Improving a minibinder against a mosquito odorant-binding protein

The binder covers a largely helical surface of general odorant-binding protein 99b-like, from Culicinae mosquitoes. Leucine, isoleucine and methionine side chains make much of this surface greasy, while polar groups and loops line its edges. Nothing here is measured: every structure and every effect on binding comes from a computer prediction.

Target sequence: MLRTIKFLTLLWFFGTAFDIPVEAGEILNHLINSCSQGLAVTEELAERYRRIDFPDDPTTKCVLRCMALTLGVYDDKNGIHMGNTWLMFRGERTSPADEKEFAEQHYRCIERNLNRVARRDYCGRVYGTYLCYREEFQALVHKMRRLSGLV

Starting binder, 93 residues: MPPDDFEKRQQRALLEAAAVMLRKLLDALLDRDDDDEDNEKFVDEAREMLERLAEAMENGPSDEDFYELFRAAVRLIFKIMWYLDDNDDEDDD

The binder initially touches the target with its first and third helices. Helix 1 runs past target I27, H30, L31 and S34 and reaches M144, L147 and S148. Helix 3 spans target T70, M88, L140 and K143. Each candidate is made from the best design so far and compared with it.

The first candidate carries R75->M in helix 3, and its predicted affinity rises. The arginine only grazes target N84 and L87, whereas methionine settles against N84. A flexible, uncharged chain probably suits this partly greasy spot better than a charge with no partner. The mutation is kept.

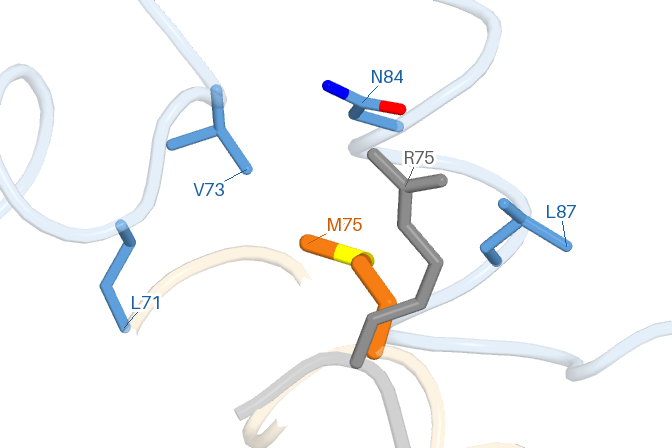
R75->M near target N84 and L87, with the old side chain gray, the new one orange and target residues blue. In every panel, a dashed line is a polar contact in that particular model; some don't hold up in repeat predictions, and the text doesn't count them.

With A17->T in helix 1 and E90->R in a loop, the binder is expected to bind far less avidly. Threonine keeps alanine's contacts with target I27 and H30 and adds a hydrogen bond to H30, but binder M21 loses I27. The loop mutation removes a salt bridge to target R146. Crowding or the charge reversal could be responsible, and both mutations are dropped.

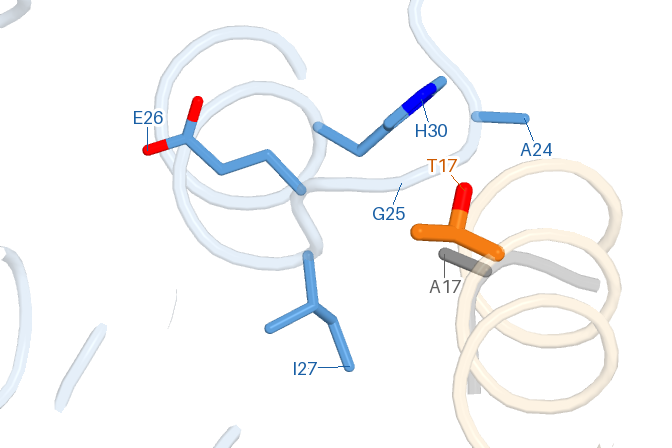
A17->T beside target I27 and H30.

Against the best design so far, M81->P in helix 3 ranks far lower for predicted binding. Proline still touches target K143, M144 and L147, as methionine does, but the binder shifts and hydrogen bonds to the target backbone at L69 and S148 disappear. Proline lacks the backbone NH that a helix needs, so distortion is a plausible cause.

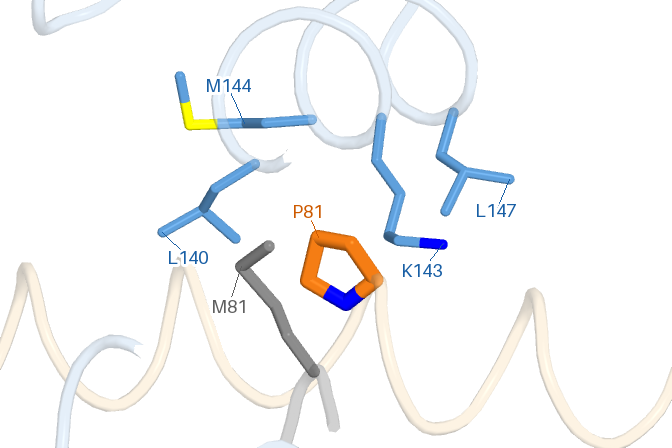
M81->P beside target K143, M144 and L147.

After R71->L in helix 3, the binder is predicted to bind much more loosely. The arginine hydrogen-bonds to the target backbone at L69 and T70 and rests against target L71 and G72. Leucine cannot form such bonds and touches N84 instead. Exposed backbone at the end of a target helix appears to need a polar partner.

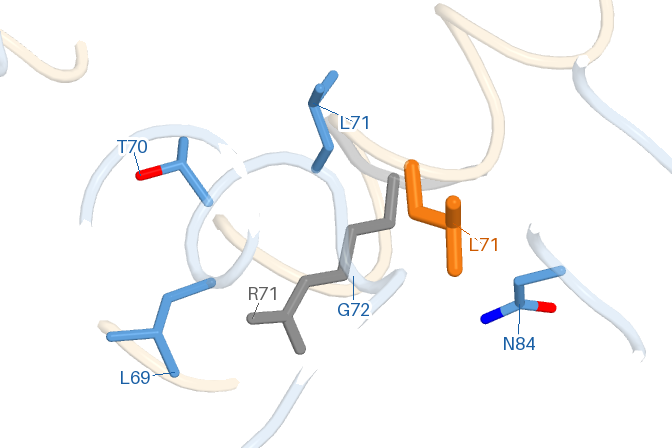
R71->L with target L69, T70, G72 and N84.

Next comes Q10->L in helix 1, and predicted binding worsens sharply. Both side chains lie against target S34, so the contacts do not explain the loss. This polar edge may simply suit an amide better than a hydrocarbon.

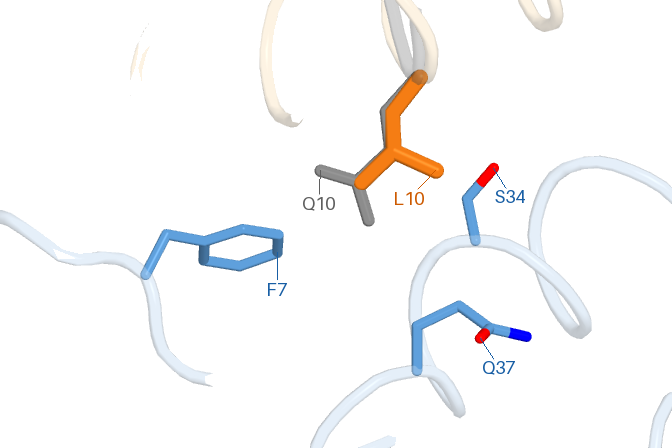
Q10->L near target S34 and Q37, with the old binder overlaid on the new pose.

When M57->F modifies helix 2, predicted affinity holds roughly steady. Neither residue makes lasting contact with the target, and although the binder shifts, the larger side chain brings no evident benefit. The methionine stays.

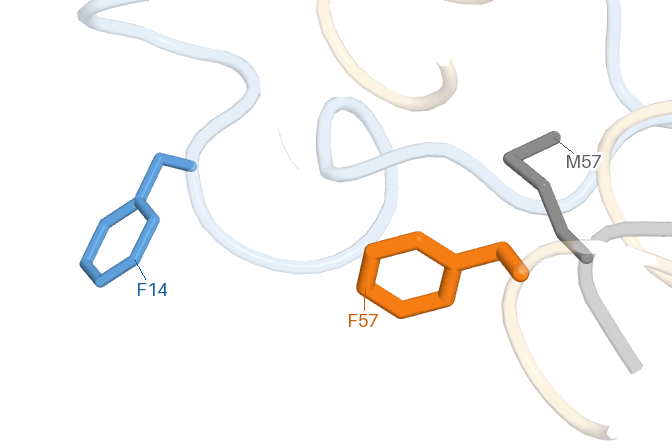
M57->F, shown with target F14.

The binder with A17->R, in helix 1, is expected to bind far less avidly than the best design so far. Arginine touches target H30 but gives up alanine's contact with I27, and binder R71 loses its hydrogen bonds to the target backbone. A long side chain here may disturb the seating of both contacting helices.

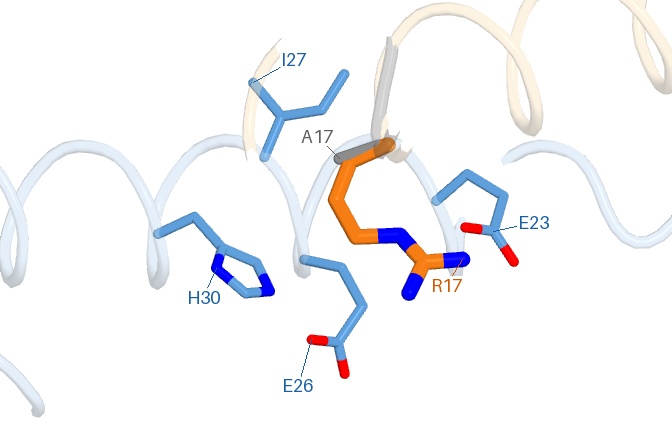
A17->R near target I27 and H30, with the old binder overlaid on the new pose.

In the next comparison, R71->Y ranks far lower for predicted binding. Tyrosine hydrogen-bonds to target N84 instead of the L69 and T70 backbone. The binder moves, and its Y67 and M75 lose target T70 and N84, respectively. Together with the leucine result, this suggests that the particular backbone site matters, and that a hydrogen bond elsewhere is no substitute.

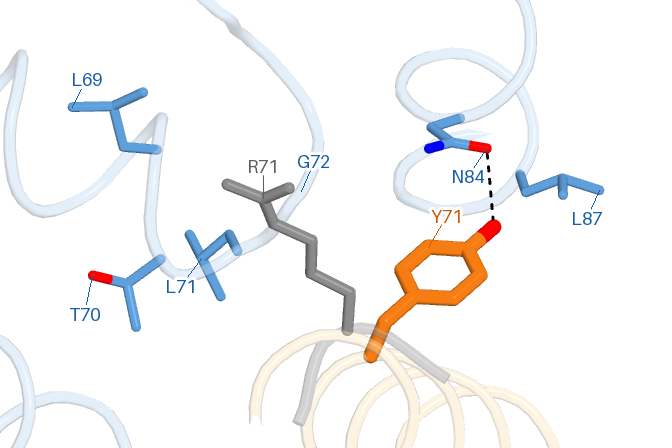
R71->Y with target L69, T70 and N84.

Following M21->F in helix 1, the binder is predicted to bind more tightly. Phenylalanine keeps methionine's contacts with target I27 and M144 and extends to L147 and S148. Binder W82 also gains a hydrogen bond to the target backbone at L87. The broad ring seems to fill this hydrophobic patch more completely, and it joins M75 in the best design so far.

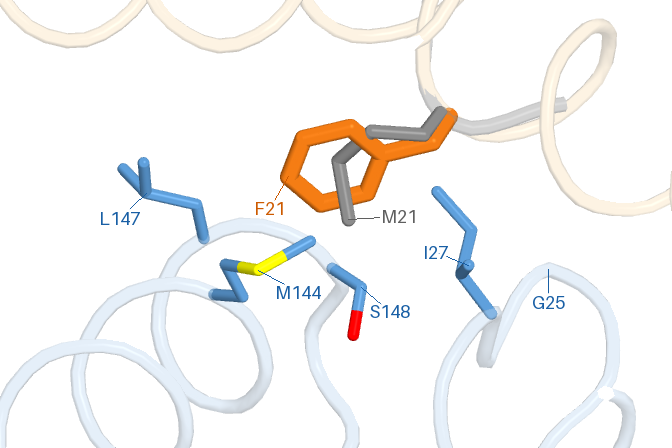
M21->F among target I27, M144, L147 and S148.

A17->R is now tried with F21 in place, and predicted binding worsens greatly. Arginine hydrogen-bonds to target H30 but again leaves I27. The binder shifts, separating its Q10 from target S34 and its F21 from target L147. The new bond apparently cannot make up for poorer seating of helix 1.

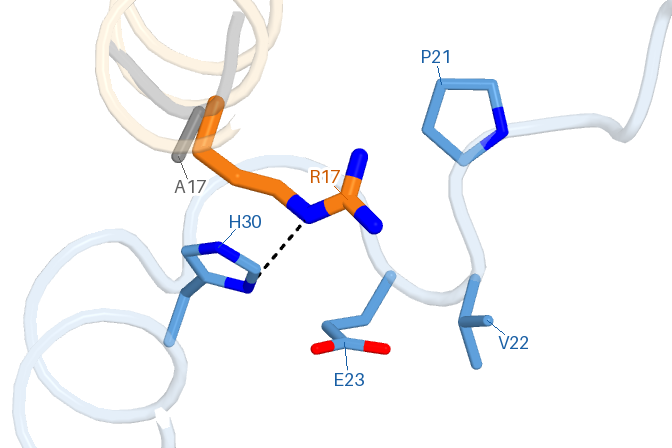
A17->R near target E23 and H30, with the old binder overlaid on the new pose.

Through L14->I in helix 1, the binder's predicted affinity falls. Both isomers touch target H30 and L31, though binder W82 loses its hydrogen bond to target L87. The local contacts offer no clear explanation; isoleucine branches closer to the backbone and may fit less comfortably.

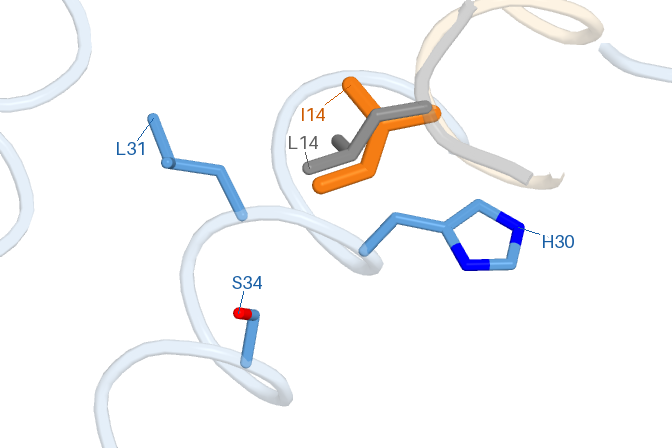
L14->I beside target H30 and L31, with the old binder overlaid on the new pose.

A binder carrying F78->Y in helix 3 is expected to bind much less avidly. Either ring sits against target M88, L140 and M144, but with tyrosine, binder F21 loses target L147 and binder R71 loses its bond to target T70. Burying a hydroxyl among greasy side chains without a hydrogen-bond partner is costly, which probably accounts for the result.

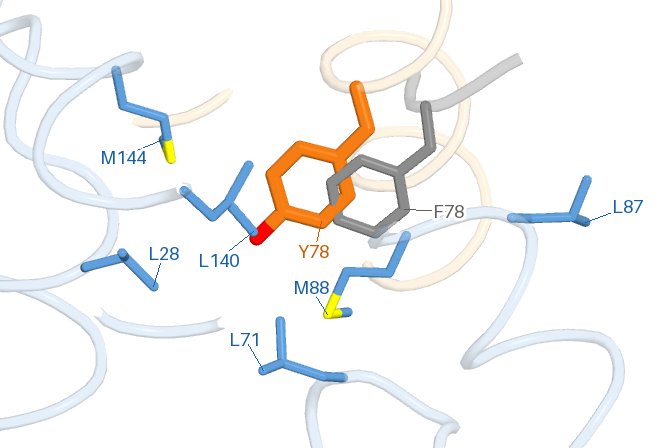
F78->Y among target M88, L140 and M144.

Set against the best design so far, M75->T in helix 3 ranks far lower for predicted binding. Methionine by now touches both target N84 and L87, while the shorter threonine reaches only L87. Binder F21 and K24 also lose contacts. Removing the original charge is apparently not enough, and the position seems to need nonpolar length.

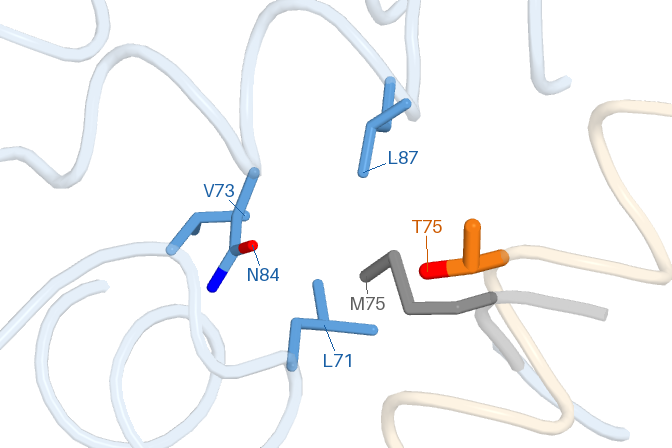
M75->T beside target N84 and L87.

After R71->Q and V74->M together in helix 3, the binder is predicted to bind more tightly. Glutamine preserves arginine's hydrogen bonds to the target backbone at L69 and T70, which leucine and tyrosine do not. Valine touches only target L71, whereas methionine also reaches I27. Retained polar bonds with wider greasy contact could explain the gain, but neither mutation is tested alone. Both are carried forward.

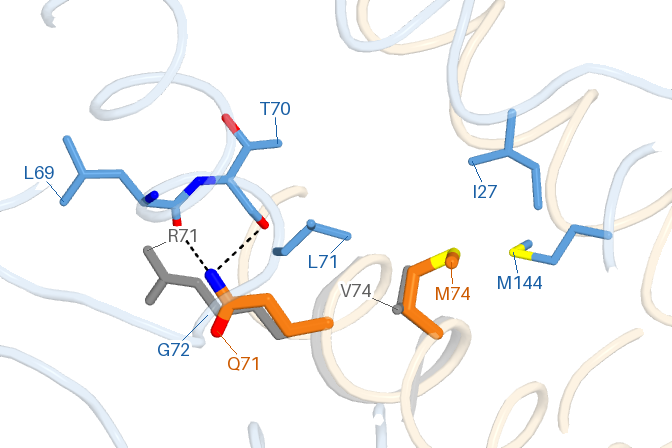
R71->Q and V74->M with target I27, L69, T70 and L71.

For W82->H in helix 3, predicted binding holds about level. Histidine retains tryptophan's hydrogen bonds to the target backbone at L87 and M88 and its contacts with target R90 and G91, while losing L140 and K143. Both rings offer an NH, which may matter more than their size. With no gain, tryptophan remains.

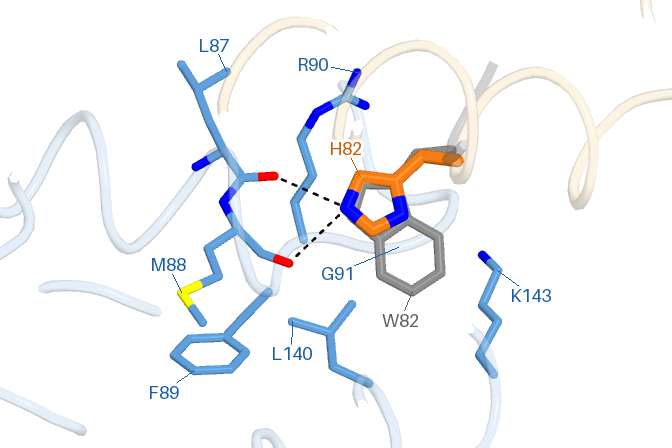
W82->H near target L87, M88, R90 and G91.

With M81->V in helix 3, predicted affinity is essentially unchanged. Valine keeps target M144 and L147 but no longer reaches K143. This tolerance of a shorter side chain supports the idea that proline's problem lies in the backbone. The methionine is retained.

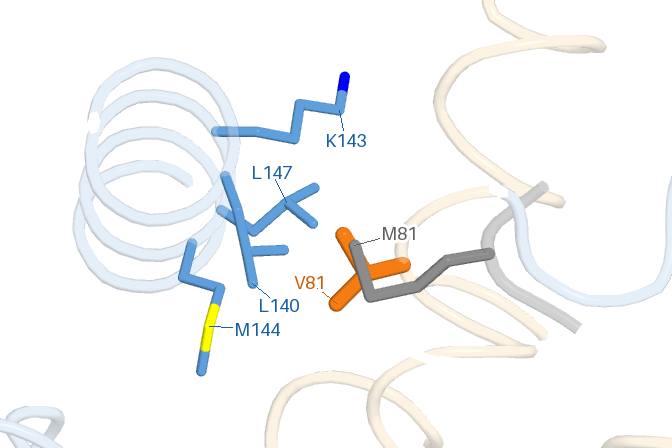
M81->V beside target K143, M144 and L147.

The binder with D88->E, in a loop, is expected to bind about as avidly as the best design so far. Neither acid holds a persistent contact with the target, so the extra length has little to act on. The mutation is not kept.

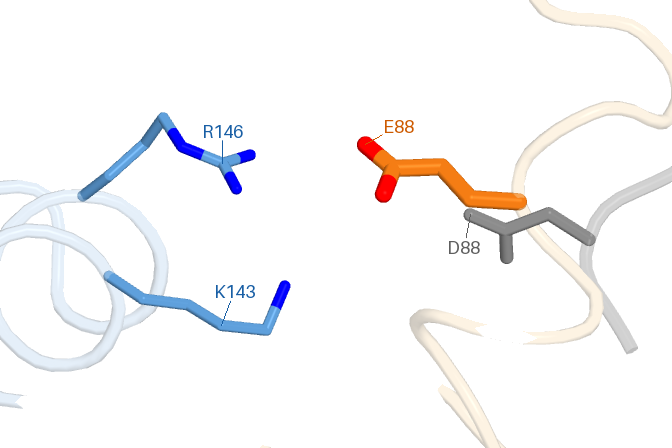
D88->E, shown with target K143 and R146.

The best design overall combines M21->F, R71->Q, V74->M and R75->M. It is predicted to bind far better than the starting binder, and its interface is modelled with confidence.

Final sequence: MPPDDFEKRQQRALLEAAAVFLRKLLDALLDRDDDDEDNEKFVDEAREMLERLAEAMENGPSDEDFYELFQAAMMLIFKIMWYLDDNDDEDDD

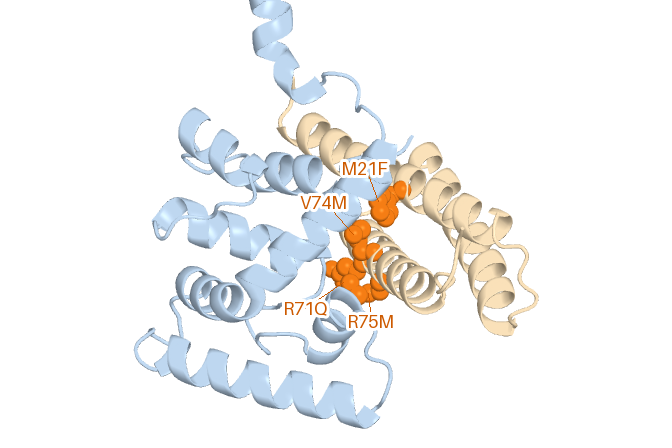
The final complex, with the target pale blue, the binder pale orange and side chains that differ from the start as orange spheres.

For this target, the predictions favor a well-filled hydrophobic center. That means phenylalanine at binder position 21 against target I27, M144 and L147, another at 78 against M88 and L140, and methionine at 75 against N84 and L87. Position 81 accepts methionine or valine. Methionine at 74 is favored in combination with glutamine at 71.

Around that center, the predictions favor hydrogen bonds to the target's backbone: glutamine or arginine at binder position 71 for L69 and T70, and tryptophan or histidine at 82 for L87 and M88. Binder D85 keeps a salt bridge to target K143, though its worth is untested. Along helix 1, the predictions favor keeping Q10, L14 and the small A17. They disfavor arginine at 17, leucine or tyrosine at 71, threonine at 75, a hydroxyl on the ring at 78 and proline at 81, even where such a residue keeps the old contacts or adds a hydrogen bond.